# Design review of an antibody Fv against a Trm112 family protein

The target was a Trm112 family protein from Actinomycetes, or possibly one domain of it. The modelled site consisted mostly of loops, with a few helix and strand residues.

Target sequence: MTTPDLGAGDAQWVRDALRCPVTRTPLREGTGPDGEPELHNTSPDEPLAYPVRNGVPVLLPDEARPLG

Starting Fv: VH: EVQLVESGGGLVQPGGSLRLSCAASGFTFRRYLMNWVRQAPGKGLEWVGEIDTKAHGGTTHYAESVKGRFTISRDDSKNSLYLQMNSLKTEDTAVYYCARTDFYVSAKGSMVAVFDPWGQGTTVTVSS VL: DIVMTQTPLSLSVTPGQPASISCKSSQSLVLGAGGTGLNWVLQKPGQSPQRLIYEASTRASGVPDRFSGSGSGTDFTLKISRVEAEDVGVYYCMQIYDFPTFGQGTKLEIK

Co-folded model of the target and the binder:
């Protein structure tokens, strides 16, 4: 299995099912350096942030920002 | 600009070995799950296997037809994907492509995968 | 493995006429949130495969709007409303619901 299935439901359940495309770790809501919404993975080894644009997550590996 | 280029194909006898390479450019290679796909002459596409990111353990999976004979590896410092083919059979004769798995979130909140890009292919011929 | 079955395997079309290709999977490709793990790939003569449609119905960037995909569950269709000479090639459905598998391919020719 290469990608986890997302269940139907409210936005919280959908977000809990999303996975980082790089690390496969769960994603958590966060904010970027300018206060913009992001999704942050939970990987201890490669922490990454993904943009959320107009309420839509952009889960592209090349759009990811390192979380330090 | 995003590009994959395969190399290392050639003529080999049954029982032999061959190592294919796929050089990546124009994207952050280490962040992507990568695939090998093959196409026998006059036939359709067959997935050969995958290798995940090292951030997700570098885990490999293989089609049953090649399991135990083929090994996929990657060198992220060289932006390169490899396919080591051992114990080759005539039915392994094919054009071999590498392909990048990309992801997006659908309007329904599903993560969906697509192969993009594909390389140009390298030809392996297994013949006595 | 999920078996993908395409029909027809070969199609000869007069330019300007429509074409339709069916793809059936051996099990549902519906993802948990209702998305679909079904893609279409085109291989033009002498070229490598290229993405065409993803998630059953979403055209990849640069794909003309005469291409459309439809279906869900196990039954999928690719349509070309008006076939042009540049559309010749072999069309594959593929699933990435699980480890990828491909249909046999449908060769489209101009007659």
């Amino acid at each position: 299995m290469t990608t986890p299935d997302l269940g139907a439901g409210d936005a919280q359940w959908v977000r809990d099912a999303l996975r980082c495309p790089v690390t496969r770790t769960p994603l958590r809501e966060g904010t970027g350096p300018d206060g913009e919404p992001e999704l942050h993975n939970t990987s201890p080894d490669e922490p990454l942030a993904y943009p959320v644009r107009n309420g839509v997550p952009v889960l592209l590996p090349d759009e990811a920002r390192p979380l330090g | 600009e995003v590009q994959l280029v395969e190399s290392g194909g050639g003529l080999v006898q049954p029982g032999g070995s061959l190592r294919l390479s796929c050089a990546a450019s124009g994207f952050t290679f280490r962040r992507y799950l990568m695939n090998w796909v093959r196409q026998a002459p006059g036939k359709g596409l067959e997935w050969v296997g995958e290798i995940d990111t090292k951030a997700h353990g570098g885990t490999t999976h293989y089609a049953e037809s090649v399991k135990g004979r083929f090994t996929i590896s990657r060198d992220d410092s060289k932006n390169s994907l490899y396919l080591q083919m051992n114990s080759l059979k005539t039915e392994d004769t094919a054009v071999y492509y590498c392909a990048r798995t990309d992801f997006y979130v659908s309007a329904k909140g599903s993560m969906v995968a697509v192969f993009d890009p594909w390389g140009q292919g390298t030809t392996v011929t297994v013949s006595s | 493995d999920i078996v993908m079955t395409q029909t027809p395997l070969s199609l000869s079309v007069t330019p300007g006429q429509p074409a339709s290709i069916s793809c059936k999977s051996s099990q549902s490709l519906v993802l948990g949130a209702g998305g679909t793990g079904l893609n279409w790939v085109l291989q033009k003569p002498g070229q490598s495969p290229q993405r065409l449609i993803y998630e059953a119905s979403t055209r990849a960037s640069g794909v003309p709007d005469r291409f459309s995909g439809s279906g869900s569950g196990t039954d999928f269709t690719l349509k070309i409303s008006r076939v042009e000479a540049e559309d010749v090639g072999v069309y594959y459905c593929m699933q990435i619901y699980d480890f990828p598998t491909f249909g046999q391919g449908t060769k489209l020719e101009i007659k």

Binder residues carry the prefix H: or L: for the heavy or light chain, and unprefixed residues belong to the target. Numbering is sequential along each chain and follows no antibody scheme. Nothing was measured; all structures and outcomes were computed predictions. Each step made one change to the parent, the best design up to that point, and was ranked against it.

## Step 1: S to R at position H:110

H:S110, in CDR-H3, had no assignable contacts because the starting Fv could not be placed reliably on the target. The predicted verdict on arginine was a loss. The variant's placement was also uncertain, so no contact explained the result, and serine stayed.

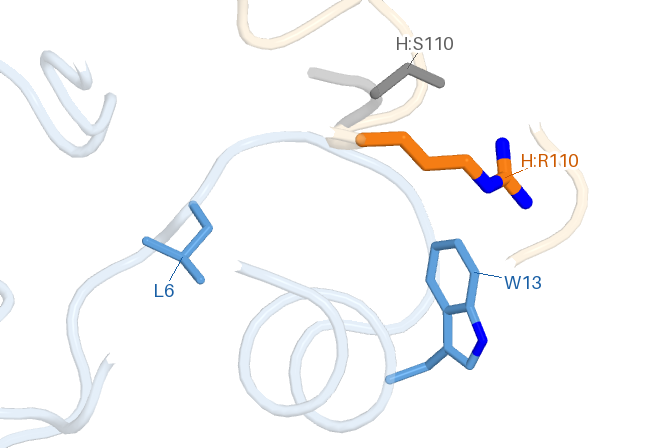
S to R at position H:110, with the old side chain in gray, the new one in orange and target L6 and W13 in blue. Each close-up shows one of several predicted models, with close polar atoms joined by dashes; the discussion ignores those that don't recur across predictions.

## Step 2: H to A at position H:56

H:H56, in CDR-H2, likewise had no dependable contacts. The alanine variant showed a gain in predicted affinity and became the parent. The Fv now took a defined position, with H:A56 against target T23 and R24. A methyl group probably fitted beside this loop more easily than the bulkier, polar imidazole.

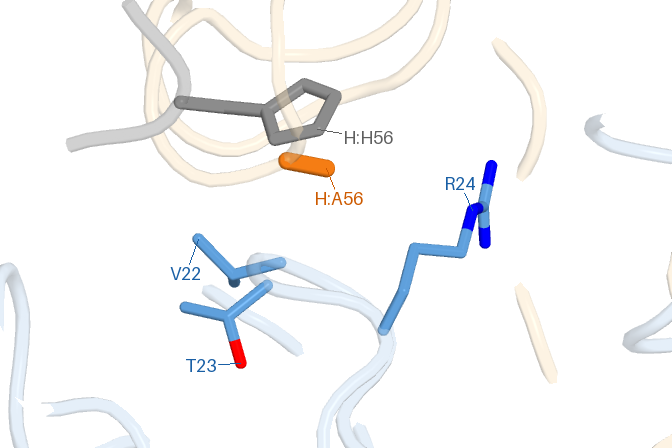
H to A at position H:56, with target V22, T23 and R24.

## Step 3: F to I at position H:103

H:F103, in CDR-H3, rested against target W13 and P21. Set against the parent, the isoleucine variant was inferior in modelled binding and was dropped. Isoleucine reached only P21, the Fv moved, and H:V105 lost its contact with target L18. A broad aromatic ring apparently spanned this surface better than a smaller, branched side chain.

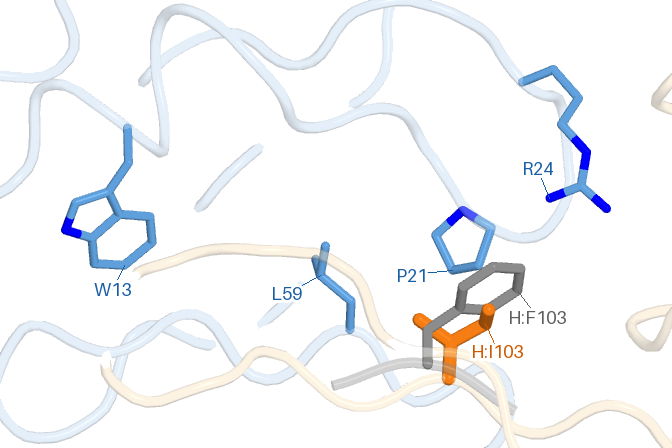
F to I at position H:103, with target W13, P21, R24 and L59.

## Step 4: T to V at position H:53

H:T53, in CDR-H2, formed a hydrogen bond to the backbone of target V22. The model said valine greatly weakened the interface, and threonine was kept. The variant had no reliable placement. Valine has nearly the shape of threonine but lacks its hydroxyl, which pointed to the hydrogen bond as the important feature.

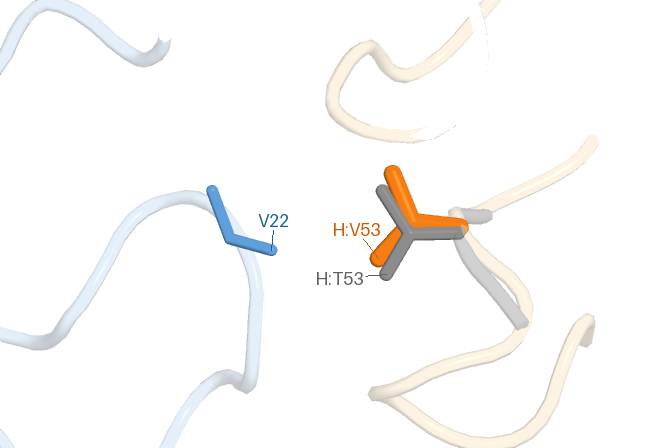
T to V at position H:53, with target V22.

## Step 5: G to S at position L:32

L:G32, in CDR-L1, shared a backbone-to-backbone hydrogen bond with target R15. Serine made predicted binding weaker and was not retained. The geometry of the complex became uncertain. Serine can form the same backbone bond, so its side chain may have crowded the contact or disfavored a loop conformation open to glycine.

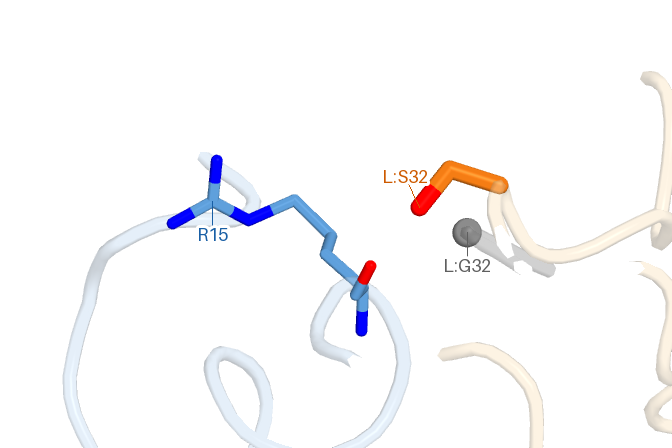
G to S at position L:32, overlaid on the parent's pose, with target R15.

## Step 6: E to R at position H:50

H:E50, in CDR-H2, made no consistent contact with the target. The computed verdict on arginine was a large loss, so glutamate stayed. The model no longer settled on a binding mode, and no direct contact accounted for that. A longer side chain of opposite charge may have disturbed the neighboring binder loops.

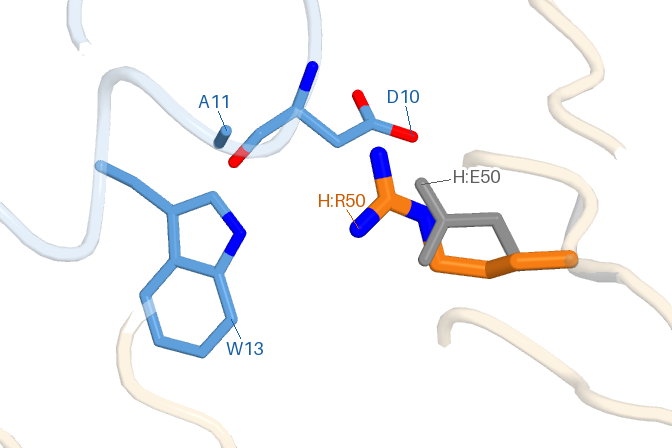
E to R at position H:50, overlaid on the parent's pose, with target D10, A11 and W13.

## Step 7: R to S at position H:31

H:R31, in CDR-H1, lay against target V22 and P61, formed a salt bridge with E46, and hydrogen-bonded to the backbones of P61 and A64. The serine variant showed a large loss in predicted affinity and was discarded. It could not be positioned with confidence. Serine was probably too short to cover V22 and P61 or reach the polar partners, though this step did not separate those effects.

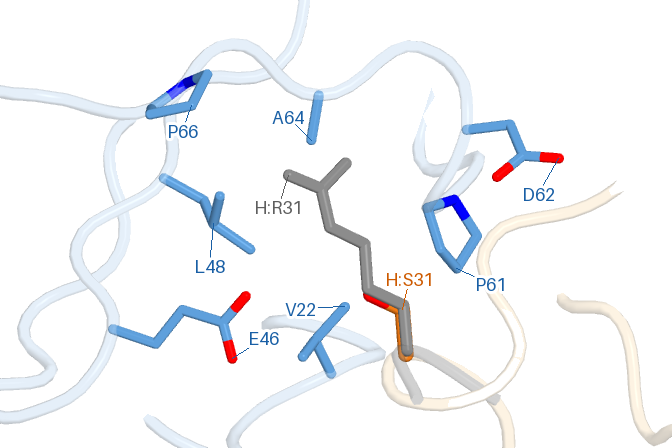
R to S at position H:31, overlaid on the parent's pose, with target V22, E46, P61 and A64 among the residues drawn.

## Step 8: T to W at position H:53

This change replaced H:T53, the hydrogen-bond partner of the target V22 backbone, with a large aromatic residue. Compared with the parent, the variant's modelled binding was far inferior, and threonine remained. No trustworthy arrangement emerged. As with valine, the missing hydroxyl was a likely cause, and the indole may also have crowded the target loop.

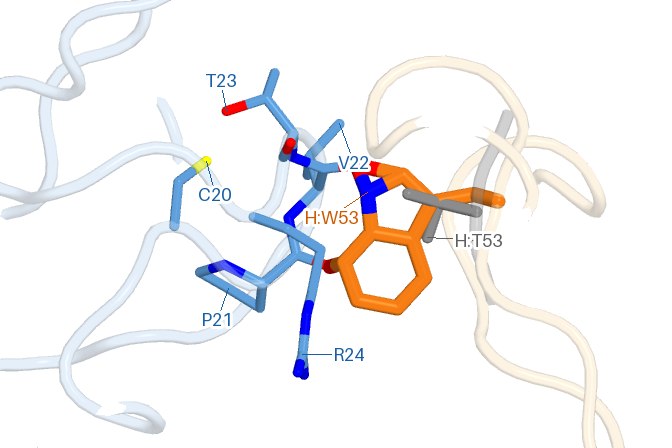
T to W at position H:53, with target C20 through R24.

## Step 9: D to Q at position H:102

H:D102, in CDR-H3, only grazed target L60. According to the model, glutamine greatly strengthened the interface, and the variant became the parent, carrying H:A56 with it. H:Q102 packed against L60, and the Fv shifted. A longer, neutral side chain probably suited the leucine better than a short carboxylate, which is costly to strip of water.

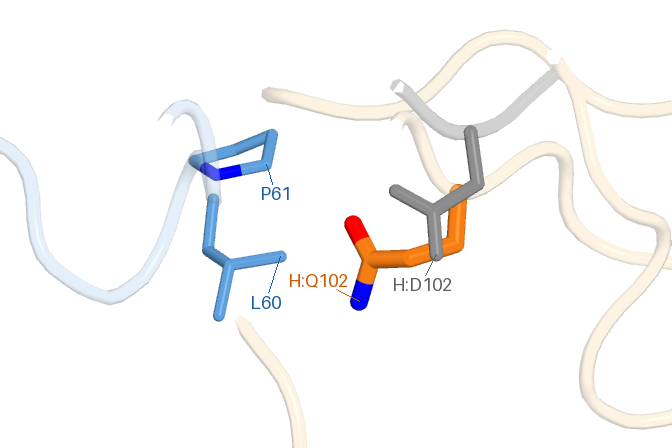
D to Q at position H:102, with target L60 and P61.

## Step 10: D to Y at position H:52

H:D52, in CDR-H2, formed a salt bridge with target R24. Tyrosine made predicted binding about the same and was not adopted. It lay against target D10 and R24 and hydrogen-bonded to W13 and the D10 backbone. As the Fv moved, H:A55 gained contact with V22 and T23, while H:Q102 lost L60. The gains seemed to offset the lost packing and salt bridge.

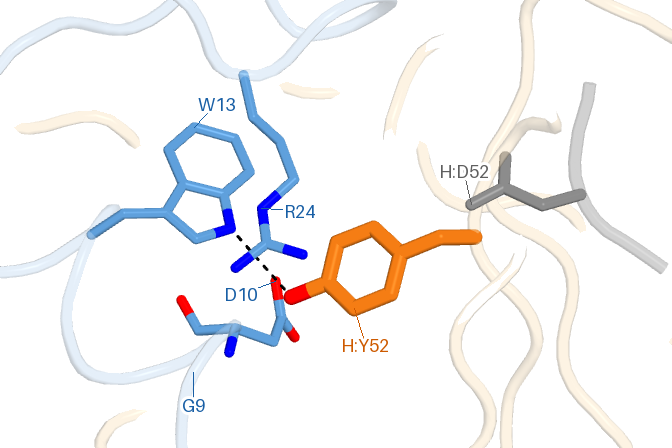
D to Y at position H:52, with target G9, D10, W13 and R24.

## Step 11: M to F at position H:111

H:M111, in CDR-H3, nestled against target L18, R19 and L59. Phenylalanine was judged a loss in the prediction, and methionine stayed. The ring kept L59 and picked up P21 but gave up L18 and R19. Flexible methionine likely followed this surface more closely than a rigid ring could.

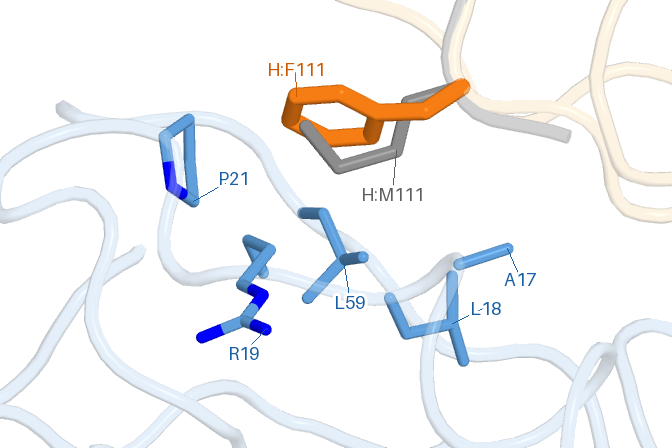
M to F at position H:111, with target A17, L18, R19, P21 and L59.

## Step 12: Y to Q at position L:97

L:Y97, in CDR-L3, had no persistent partner on the target. The glutamine variant came out near parity in predicted affinity, and the parent stood. The Fv shifted and L:Q97 just brushed target R15, suggesting a peripheral position where neither side chain contributed much.

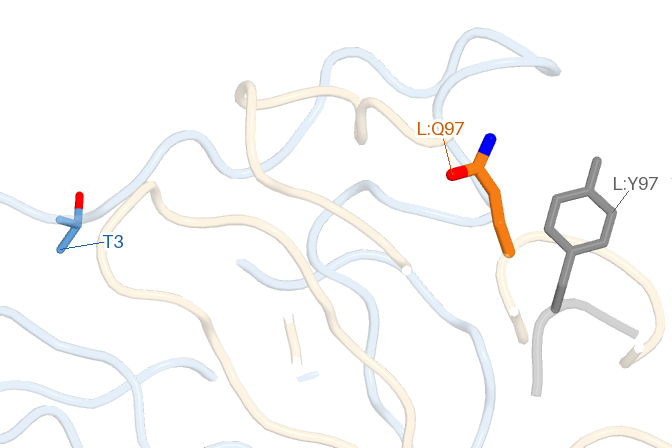
Y to Q at position L:97, with target T3.

## Step 13: L to M at position H:33

H:L33, in CDR-H1, made only glancing contact with target M1 and R24. Beside the parent, the methionine variant was essentially indistinguishable in modelled binding and was not carried forward. Methionine skimmed R24, the Fv moved, and H:A55 met target T23. Exchanging similar hydrophobic residues at so light a contact probably mattered little.

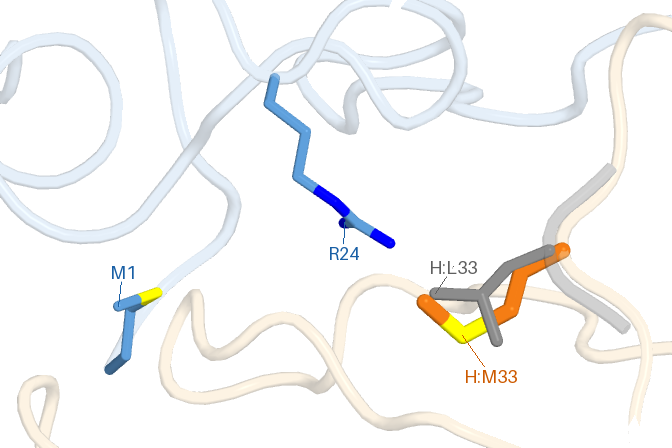
L to M at position H:33, with target M1 and R24.

## Step 14: T to K at position H:28

H:T28, in CDR-H1, hydrogen-bonded to target D62 through both backbone and side chain. The model said lysine left the interface about as strong as before, so threonine stayed. Lysine kept the backbone bond and leaned on D62 without forming a salt bridge. That packing may have compensated for the lost side-chain bond.

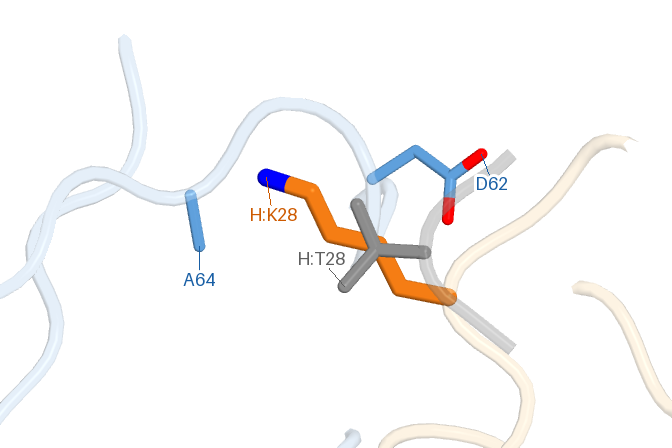
T to K at position H:28, with target D62 and A64.

## Step 15: R to F at position H:31

In this parent, H:R31 still covered target V22 and P61 and bonded to the P61 backbone, but no longer engaged E46 or A64. Phenylalanine made predicted binding no different to speak of, and arginine was retained. The ring kept both packing contacts without the hydrogen bond, and H:A55 gained contact with V22 and T23. Together with the serine result, this suggested that bulk mattered more than charge, although the two changes had different parents.

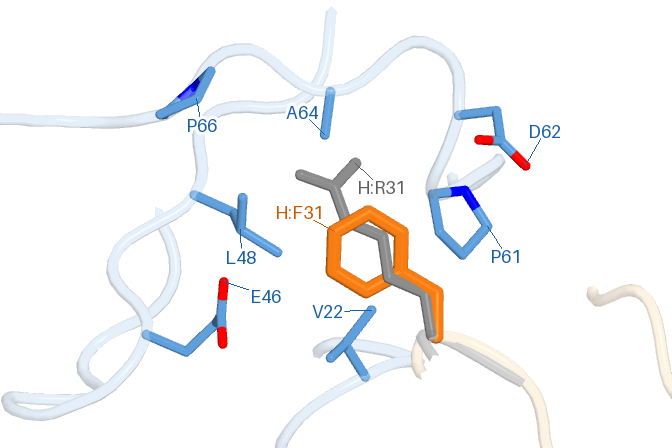
R to F at position H:31, with target V22, E46, P61 and A64 among the residues drawn.

## The resulting design

The best design of the series: VH: EVQLVESGGGLVQPGGSLRLSCAASGFTFRRYLMNWVRQAPGKGLEWVGEIDTKAAGGTTHYAESVKGRFTISRDDSKNSLYLQMNSLKTEDTAVYYCARTQFYVSAKGSMVAVFDPWGQGTTVTVSS VL: DIVMTQTPLSLSVTPGQPASISCKSSQSLVLGAGGTGLNWVLQKPGQSPQRLIYEASTRASGVPDRFSGSGSGTDFTLKISRVEAEDVGVYYCMQIYDFPTFGQGTKLEIK

It carried H to A at position H:56 and D to Q at position H:102, and its predicted binding was far better than that of the starting Fv. The interface was modelled with moderate confidence. The heavy chain supplied nearly all of it, while the light chain contributed L:F99 against target M1.

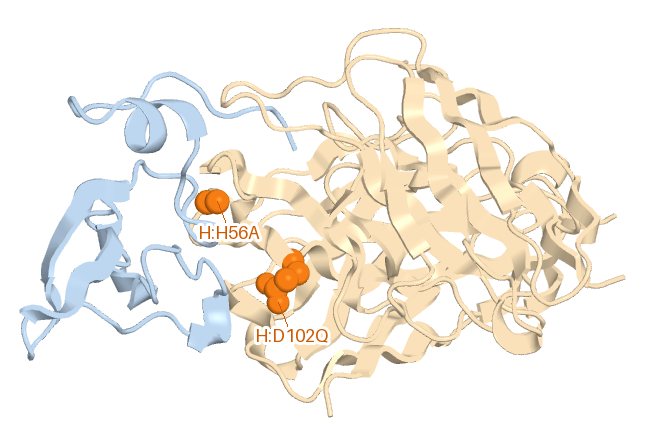
The whole final complex, with the target in pale blue, the binder in pale orange and the changed side chains H:A56 and H:Q102 as orange spheres.

## What this target wanted from a binder

Along the target loop from P21 to R24, the predictions favored a small side chain at H:56, a compact hydroxyl-bearing one at H:53 for the V22 backbone, and an aromatic ring at H:103. Around target L59 to P61, they favored neutral glutamine at H:102, flexible methionine at H:111, and enough bulk at H:31 to cover V22 and P61.

Other modelled contacts were never varied: H:R30 formed a salt bridge with target E46, H:Y32 engaged P61 and D62, H:Y104 met L60, and H:V105 met P57 and L59. The substitutions tried at H:28, H:33, H:52 and L:97 were tolerated without predicted benefit.

The predictions argued against giving up the H:53 hydroxyl, shrinking H:31 to serine, placing aspartate at H:102, or reversing the charge at H:50, even though that glutamate had no steady partner on the target. Less strongly, they disfavored histidine at H:56, isoleucine at H:103, phenylalanine at H:111, serine at L:32 and, in the starting Fv, arginine at H:110.